# Nanobody design against the CRISPR protein CasE

An arginine near the target's C-terminus stands out in this site, meeting two loops and the framework of the starting nanobody. The target is the type I-E CRISPR-associated protein Cas6/Cse3/CasE from Actinomycetes. All structures and binding effects described here come from computation, not experiment.

Target sequence: MKGKDMGSIYLVKYPMMVALQQVPDAQGSVSGKMDDPLFRHRAVMALFEDSDSANPRAQWNVLFRVEHLPGQPPFFLIQSSVAPVNLPEGAEMISRELPLVPEGTPVAFRIAINAVRRQNRDSGSDPRSNGGIKPVPFDGDEQAPESISRMTPWLQGKLAGGLSDLEIINHRREVLGTSRQGRKTSQRVVQVDKVDGAAIVADSAQLNKLILNGVGRAKSYGCGLLSVRQL

Starting nanobody: QVQLVESGGGLVQAGDSLRLSCAASGRTVGIIWMGWFRQAPGKERERVASIELDEGLTDYADSVKGRFTISRDNAKRTLYLQMNTLKPEDTAVYYCAAATGSTVDYWGQGTQVTVSS

The two are predicted to dock like this:
């Protein structure tokens, strides 16, 4: 098995309905299973060899997000540094090199990101607070304290070094592993923020590191895969 | 905000080729997906081909696989549909479409393609 190629990445389009058929013991509703972070992780990692590494996902730079596009069923978009070995019928793969997009180039970007923040334990302002993790407030949120960064400055910080002058165009938030009523339906609960925006390339090499390594937390559950295209 | 204008339709004979174009204008940076739909008389509008803009992932209806190719020129903000080996059943009004999410947000006016036997 070959490790990393020289700057190559692999991209897989993997229909989620096919993945549901490949993962044993899938019980419950189809939509509930597709939103389970543990199912998503297992389905994606099943495409790769077993590893003795403590963290095969990180070793192989496996990142993914779930895409919902007009006129087609939902699918995993999976990026990795090594080729998948267990590619089921109905999944499609391509390989390519990451381009060096020159500094100063305007780009569109897309990312699913775990947009959470740690709340100070002495805050007490949120009645549901237990000193834990809270969502990053949406741009324009007037309820959160002014000292708390909203989405655009928060995300700019996560992409710093690679992208600058961020503008969020679309932002949608969902919480995986819960029902519509907020009940926990999985052993893992993950907030996922899907963001489309525009930016300027600040450093070509640093941008490629963000793309290859992923951005932020919850990479095992479908966060952190950054896509860019030149405008 | 976003306008889509199709061109390239017409009357051709079975077996001919035709290339449709769709010019996008306005604030297009939020568009993540573009596609071609068609509607024949008495039938529902159906998706023909689509492309996801970030990674270039394409998808085709079974009826056109191998005959039609979707592509995009980012510099000109133009979507193309190359239609080869045309059949009378390809006769329809063809619509360009664009989306910012999971549903179509913008439609063109349509261009007629007629394939005579």
């Amino acid at each position: 098995m070959k490790g990393k190629d020289m700057g190559s990445i692999y991209l897989v389009k993997y229909p989620m309905m096919v993945a549901l058929q490949q993962v044993p013991d899938a019980q419950g509703s189809v939509s509930g299973k597709m939103d389970d972070p543990l199912f998503r992780h297992r389905a994606v990692m099943a495409l790769f060899e077993d590893s003795d590494s403590a963290n095969p996902r990180a070793q192989w730079n496996v990142l993914f997000r779930v895409e919902h596009l007009p006129g087609q069923p939902p699918f995993f978009l999976i990026q990795s540094s090594v080729a998948p070995v267990n590619l089921p019928e109905g999944a499609e793969m391509i390989s390519r090199e990451l381009p060096l997009v020159p500094e100063g180039t305007p780009v569109a970007f897309r990312i699913a990101i775990n947009a959470v923040r740690r709340q100070n334990r002495d805050s007490g302002s949120d009645p549901r607070s237990n000193g834990g993790i809270k969502p990053v407030p949406f741009d324009g949120d007037e309820q959160a304290p002014e000292s708390i960064s909203r989405m655009t400055p928060w995300l700019q910080g996560k992409l710093a070094g690679g992208l600058s002058d961020l503008e969020i165009i679309n932002h949608r938030r969902e919480v995986l592993g819960t029902s519509r009523q907020g009940r926990k339906t999985s052993q893992r609960v993950v907030q996922v923020d899907k963001v489309d925006g525009a930016a300027i390339v600040a450093d070509s090499a640093q941008l490629n590191k963000l793309i290859l390594n992923g951005v932020g937390r919850a990479k095992s559950y479908g966060c952190g895969l950054l896509s860019v295209r030149q405008l | 905000q976003v306008q889509l204008v199709e061109s390239g339709g017409g009357l051709v004979q079975a077996g001919d080729s035709l290339r449709l174009s769709c010019a996008a204008s306005g604030r297009t940076v939020g568009i993540i997906w573009m596609g071609w739909f068609r509607q024949a008389p008495g039938k529902e509008r159906e998706r023909v081909a689509s492309i996801e803009l970030d990674e270039g992932l394409t998808d085709y209806a079974d009826s056109v696989k191998g005959r039609f190719t979707i592509s995009r020129d980012n510099a000109k903000r133009t979507l193309y549909l190359q239609m080869n080996t045309l059949k009378p059943e390809d006769t329809a009004v063809y619509y360009c479409a664009a989306a910012t999410g999971s549903t179509v947000d913008y439609w063109g006016q349509g261009t007629q393609v007629t394939v005579s036997s």

Each variant makes a replacement in the binder and is compared with the parent sequence, the best design up to that point.

## 1. Leu53→Ile

Leu53→Ile, in CDR2, is predicted to be very harmful. Either side chain rests against target Arg229, but the variant loses the backbone hydrogen bond from binder Ile31 to that arginine. Isoleucine branches closer to the main chain, which may disturb the neighbouring CDR1.

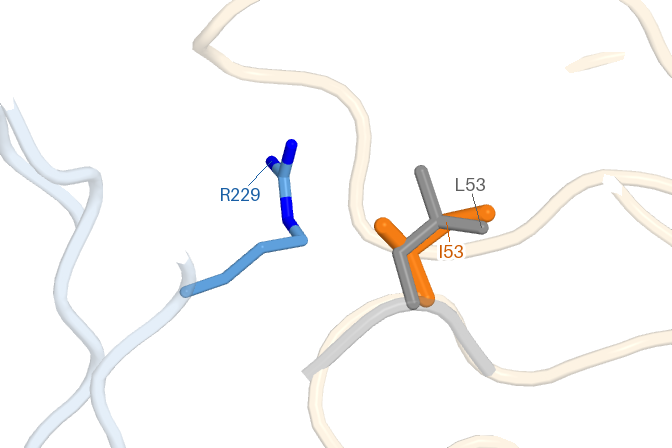
Leu53→Ile beside target Arg229, with the old side chain in gray, the new one in orange and the target in blue. The close-ups each come from a single predicted structure, whose polar contacts are dashed; the text follows the consensus of the predictions, so the two can differ.

## 2. Asp105→Ser

Asp105→Ser ranks higher, and this variant becomes the parent sequence. Neither residue at this CDR3 position keeps a steady hold on the target, so direct contacts do not explain the gain.

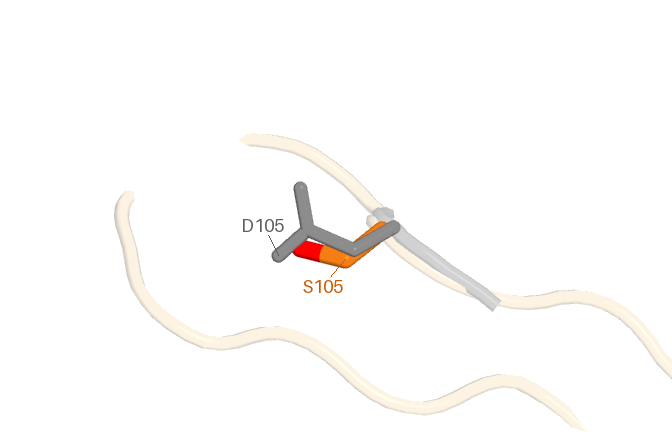
Asp105→Ser, with no target residue near enough to show.

## 3. Ser102→Asp

Ser102→Asp, in CDR3, is expected to reduce affinity and is dropped. Serine and aspartate both lie against target His68. The replacement adds a negative charge without gaining a salt bridge, but the contacts reveal no clear cause.

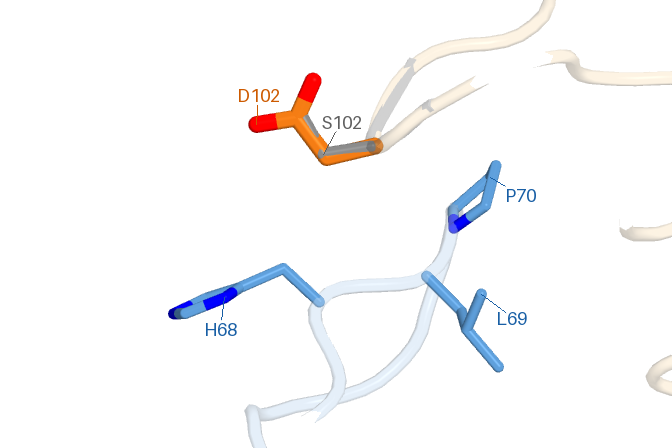
Ser102→Asp with target His68, Leu69 and Pro70.

## 4. Glu55→Gln

Glu55→Gln, in CDR2, is expected to enhance affinity and is carried forward. Glutamate forms a salt bridge with target Arg96 and a hydrogen bond with target Ser227. Glutamine keeps the Ser227 bond, holds Arg96 through hydrogen bonds, including a backbone bond, and packs against target Leu11 and Leu77. A neutral amide may suit this partly hydrophobic spot better than a charge.

Elsewhere, binder Asp54 gains a salt bridge with target Arg65, and binder Ile32 settles against target Asp196.

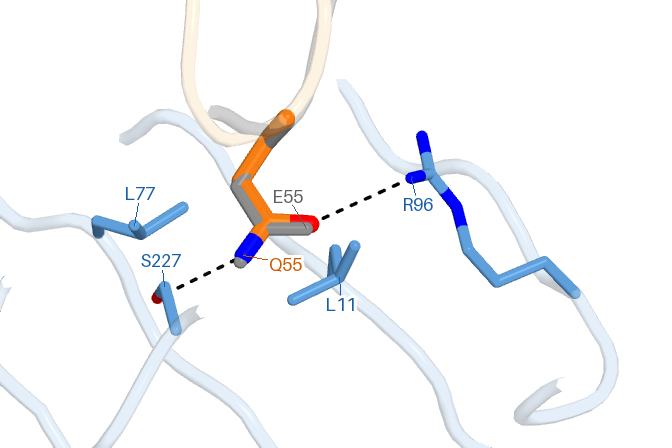
Glu55→Gln among target Leu11, Leu77, Arg96 and Ser227.

## 5. Ile32→Leu

With Ile32→Leu in CDR1, the design ranks far lower. Isoleucine sits against target Asp196, whereas leucine only grazes target Leu69 and Arg110. Binder Gly30 loses its backbone hydrogen bond to target Asn170, and binder Asp54 loses contact with target Arg65 and Arg110. Isoleucine's shape may help position both loops.

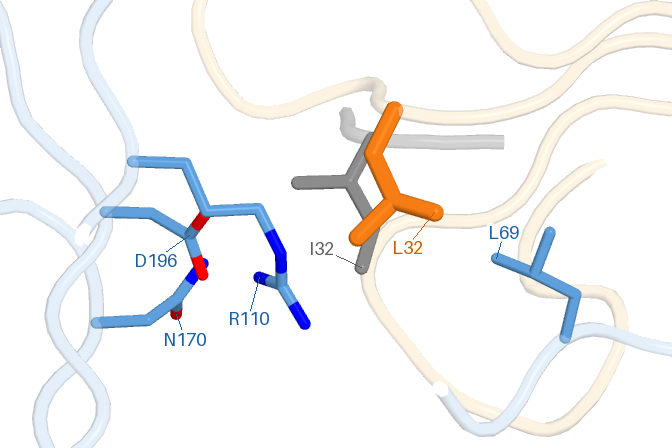
Ile32→Leu with target Leu69, Arg110, Asn170 and Asp196.

## 6. Thr58→Trp

The CDR2 replacement Thr58→Trp is predicted to be harmful. Like threonine, tryptophan hardly reaches target Lys13. Binder Ile32 gains contact with target Arg110, but binder Asp54 loses both that arginine and its salt bridge with target Arg65. The added bulk may shift the loop.

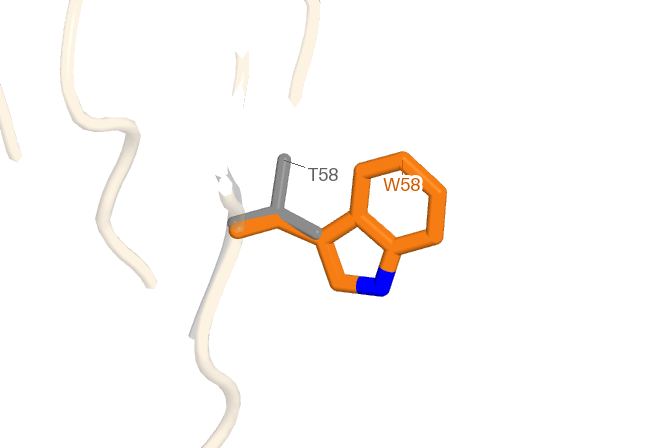
Thr58→Trp, with no target residue close enough to be drawn.

## 7. Thr103→Leu

Thr103→Leu leaves the ranking about level, and the parent sequence stays. Both side chains only brush target Pro70, so extra hydrophobic surface at this CDR3 position seems to find little to cover.

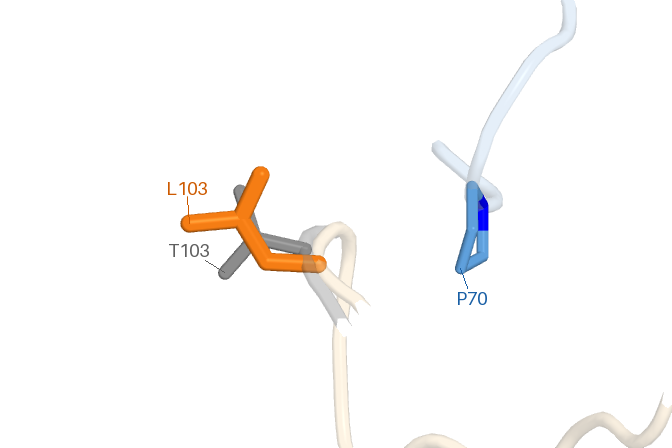
Thr103→Leu near target Pro70.

## 8. Leu57→Phe

Leu57→Phe, in CDR2, is predicted to be helpful and joins the parent sequence. Leucine contacts target Phe75, while phenylalanine instead spreads over target strand residues Leu11, Val12, Lys13, Leu77, Glu92 and Ile94. Its flat ring plausibly suits this patch of hydrophobic side chains and the carbon stems of charged ones. Binder Ile32 also trades target Asp196 for Leu69 and Arg110.

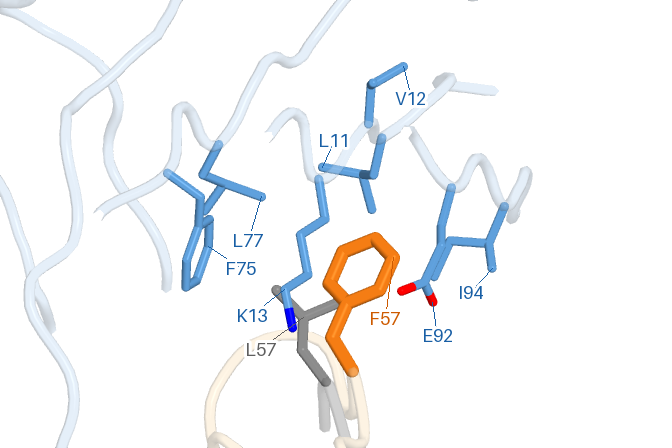
Leu57→Phe with target Leu11, Val12, Lys13, Phe75, Leu77, Glu92 and Ile94.

## 9. Ser102→Asp

Repeated on the current parent sequence, Ser102→Asp ranks about the same and is not kept. Contact with target His68 again persists. The earlier penalty may depend on the surrounding sequence, though the contacts do not show how.

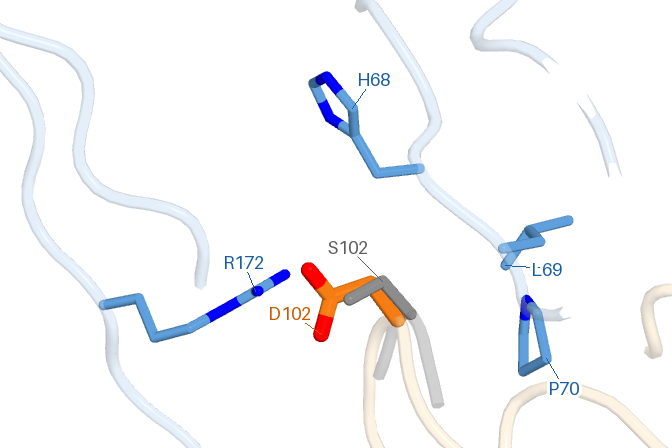
Ser102→Asp with target His68, Leu69, Pro70 and Arg172.

## 10. Leu53→Phe

Leu53→Phe is predicted to be harmless but no better, so leucine stays. The ring keeps the contact with target Arg229, and binder Asp54 gains a hydrogen bond to target Ser227. Losses in CDR1 may offset this: binder Val29 leaves target Ala108 and Ala198, and binder Ile32 leaves target Leu69.

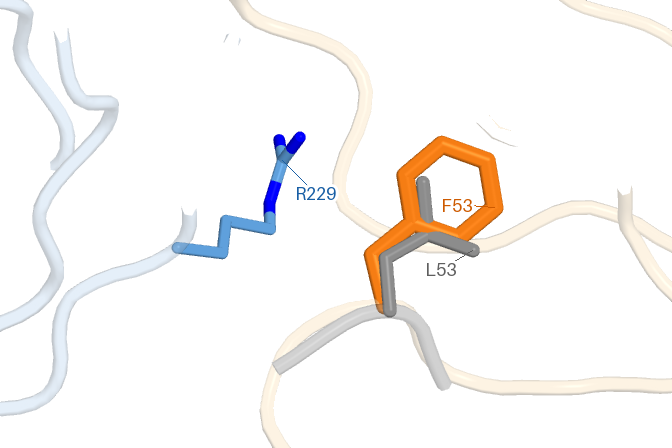
Leu53→Phe beside target Arg229.

## 11. Phe57→His

Phe57→His is expected to reduce affinity sharply. Of the target patch under phenylalanine, histidine retains only Lys13, probably because its ring is smaller and more polar. Binder Val29 and Ile32 also lose target Ala198 and Leu69, respectively, and the salt bridge between binder Asp54 and target Arg229 breaks.

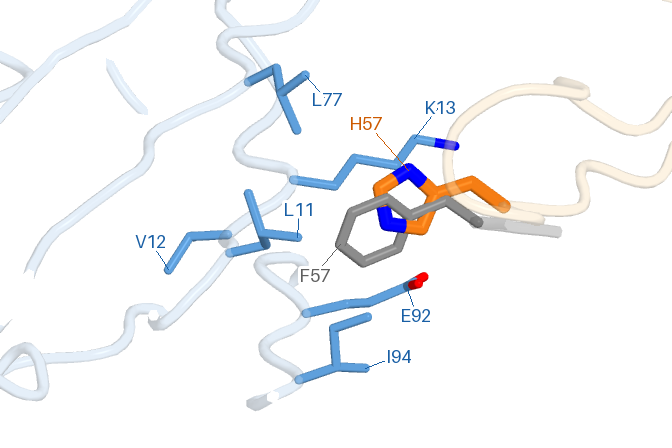
Phe57→His with target Leu11, Val12, Lys13, Leu77, Glu92 and Ile94.

## 12. Val29→Trp

The variant carrying Val29→Trp in CDR1 ranks lower. Valine nestles among target Ala108, Ile169, Ala198 and Leu231. Tryptophan loses Ala108 and finds no new partner, while binder Phe57 parts from target Leu77. The indole may be too large to seat well here.

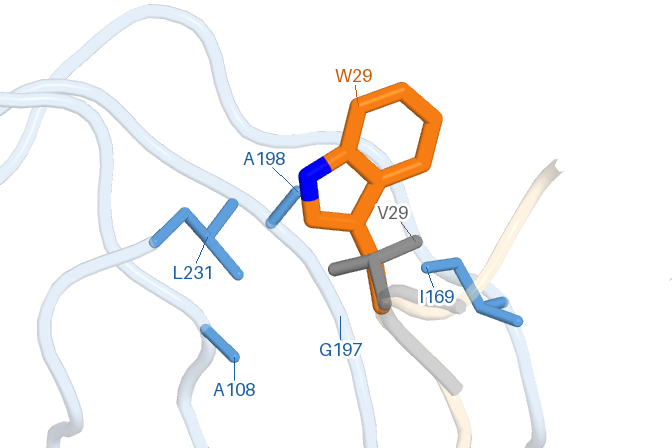
Val29→Trp with target Ala108, Ile169, Gly197, Ala198 and Leu231.

## 13. Leu53→Gln

Leu53→Gln has little effect on predicted affinity and is not adopted. Glutamine still lies along target Arg229, and binder Arg72 no longer sits close to that like charge, with no evident benefit. Tolerance of both glutamine and phenylalanine suggests that isoleucine's problem is its branching, although that variant has a different parent sequence.

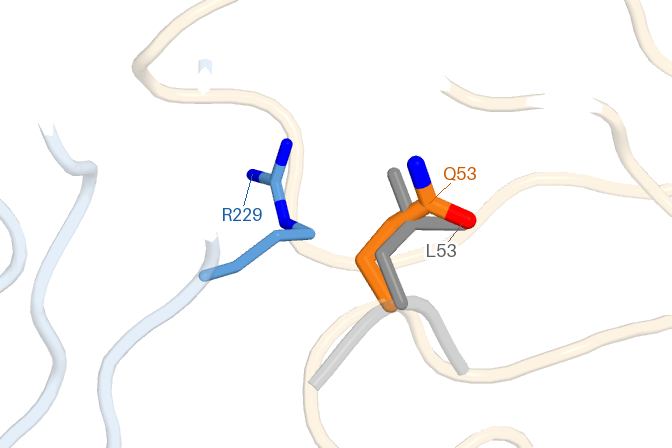
Leu53→Gln beside target Arg229.

## 14. Phe57→Gln

A large drop in affinity is predicted for Phe57→Gln. Glutamine keeps only target Lys13 from the ring's footprint, and binder Val29 and Ile32 again lose target Ala198 and Leu69. The resemblance to histidine supports the idea that this patch needs a broad nonpolar partner.

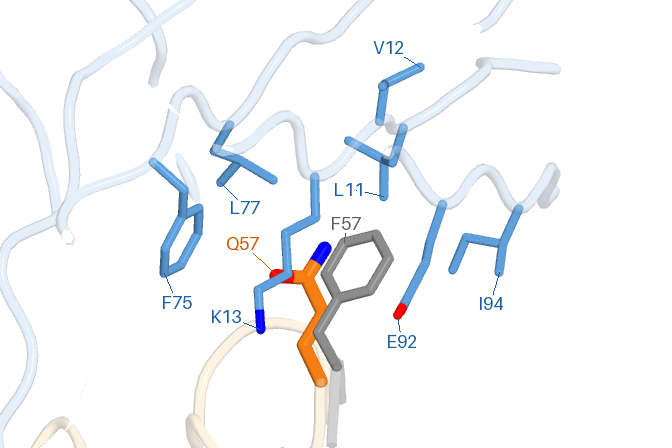
Phe57→Gln with target Leu11, Val12, Lys13, Phe75, Leu77, Glu92 and Ile94.

## 15. Trp33→Asp

Trp33→Asp, in CDR1, ranks about level with the parent sequence, which is retained. Aspartate still touches target Leu69 and Pro70, and binder Ser50 gains a hydrogen bond to target Gln72. Either the indole contributes little, or the new bond may make up for its loss.

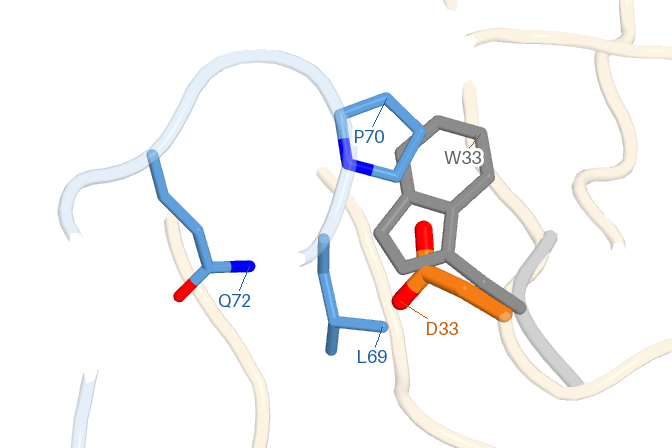
Trp33→Asp with target Leu69, Pro70 and Gln72.

## The final design

The best design is variant 8, which carries Glu55→Gln/Leu57→Phe/Asp105→Ser. It ranks far higher than the starting nanobody, and its interface is predicted with confidence.

Final sequence: QVQLVESGGGLVQAGDSLRLSCAASGRTVGIIWMGWFRQAPGKERERVASIELDQGFTDYADSVKGRFTISRDNAKRTLYLQMNTLKPEDTAVYYCAAATGSTVSYWGQGTQVTVSS

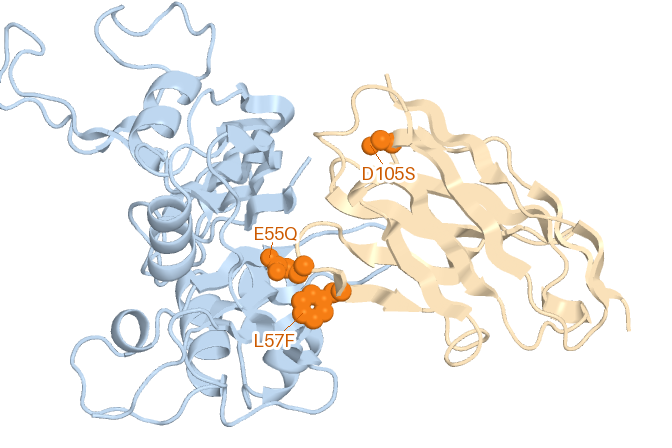
The whole final complex, with the target in pale blue, the binder in pale orange and the side chains that differ from the start as orange spheres.

## What this target wants from a binder

The predictions favor an interface carried by CDR2 and CDR1. At binder position 57 they prefer phenylalanine, covering the target strands around Leu11, Leu77 and Ile94. At 55 they prefer neutral glutamine to glutamate, combining packing with hydrogen bonds to target Arg96 and Ser227. In CDR1, compact valine suits position 29 and isoleucine suits 32.

Modelled salt bridges link binder Asp54 to target Arg65 and Arg229, binder Asp59 to target Lys13, and binder Arg27 to target Glu167, though no variant tests these directly. Binder positions 33 and 103 tolerate the replacements tried, and 53 accepts leucine, phenylalanine or glutamine. Serine is favored over aspartate at 105 for reasons the contacts leave open.

The predictions argue most strongly against polar side chains at binder position 57 and against the seemingly mild Leu53→Ile and Ile32→Leu. They also disfavor tryptophan at 29 or 58, and aspartate at 102 is neutral at best.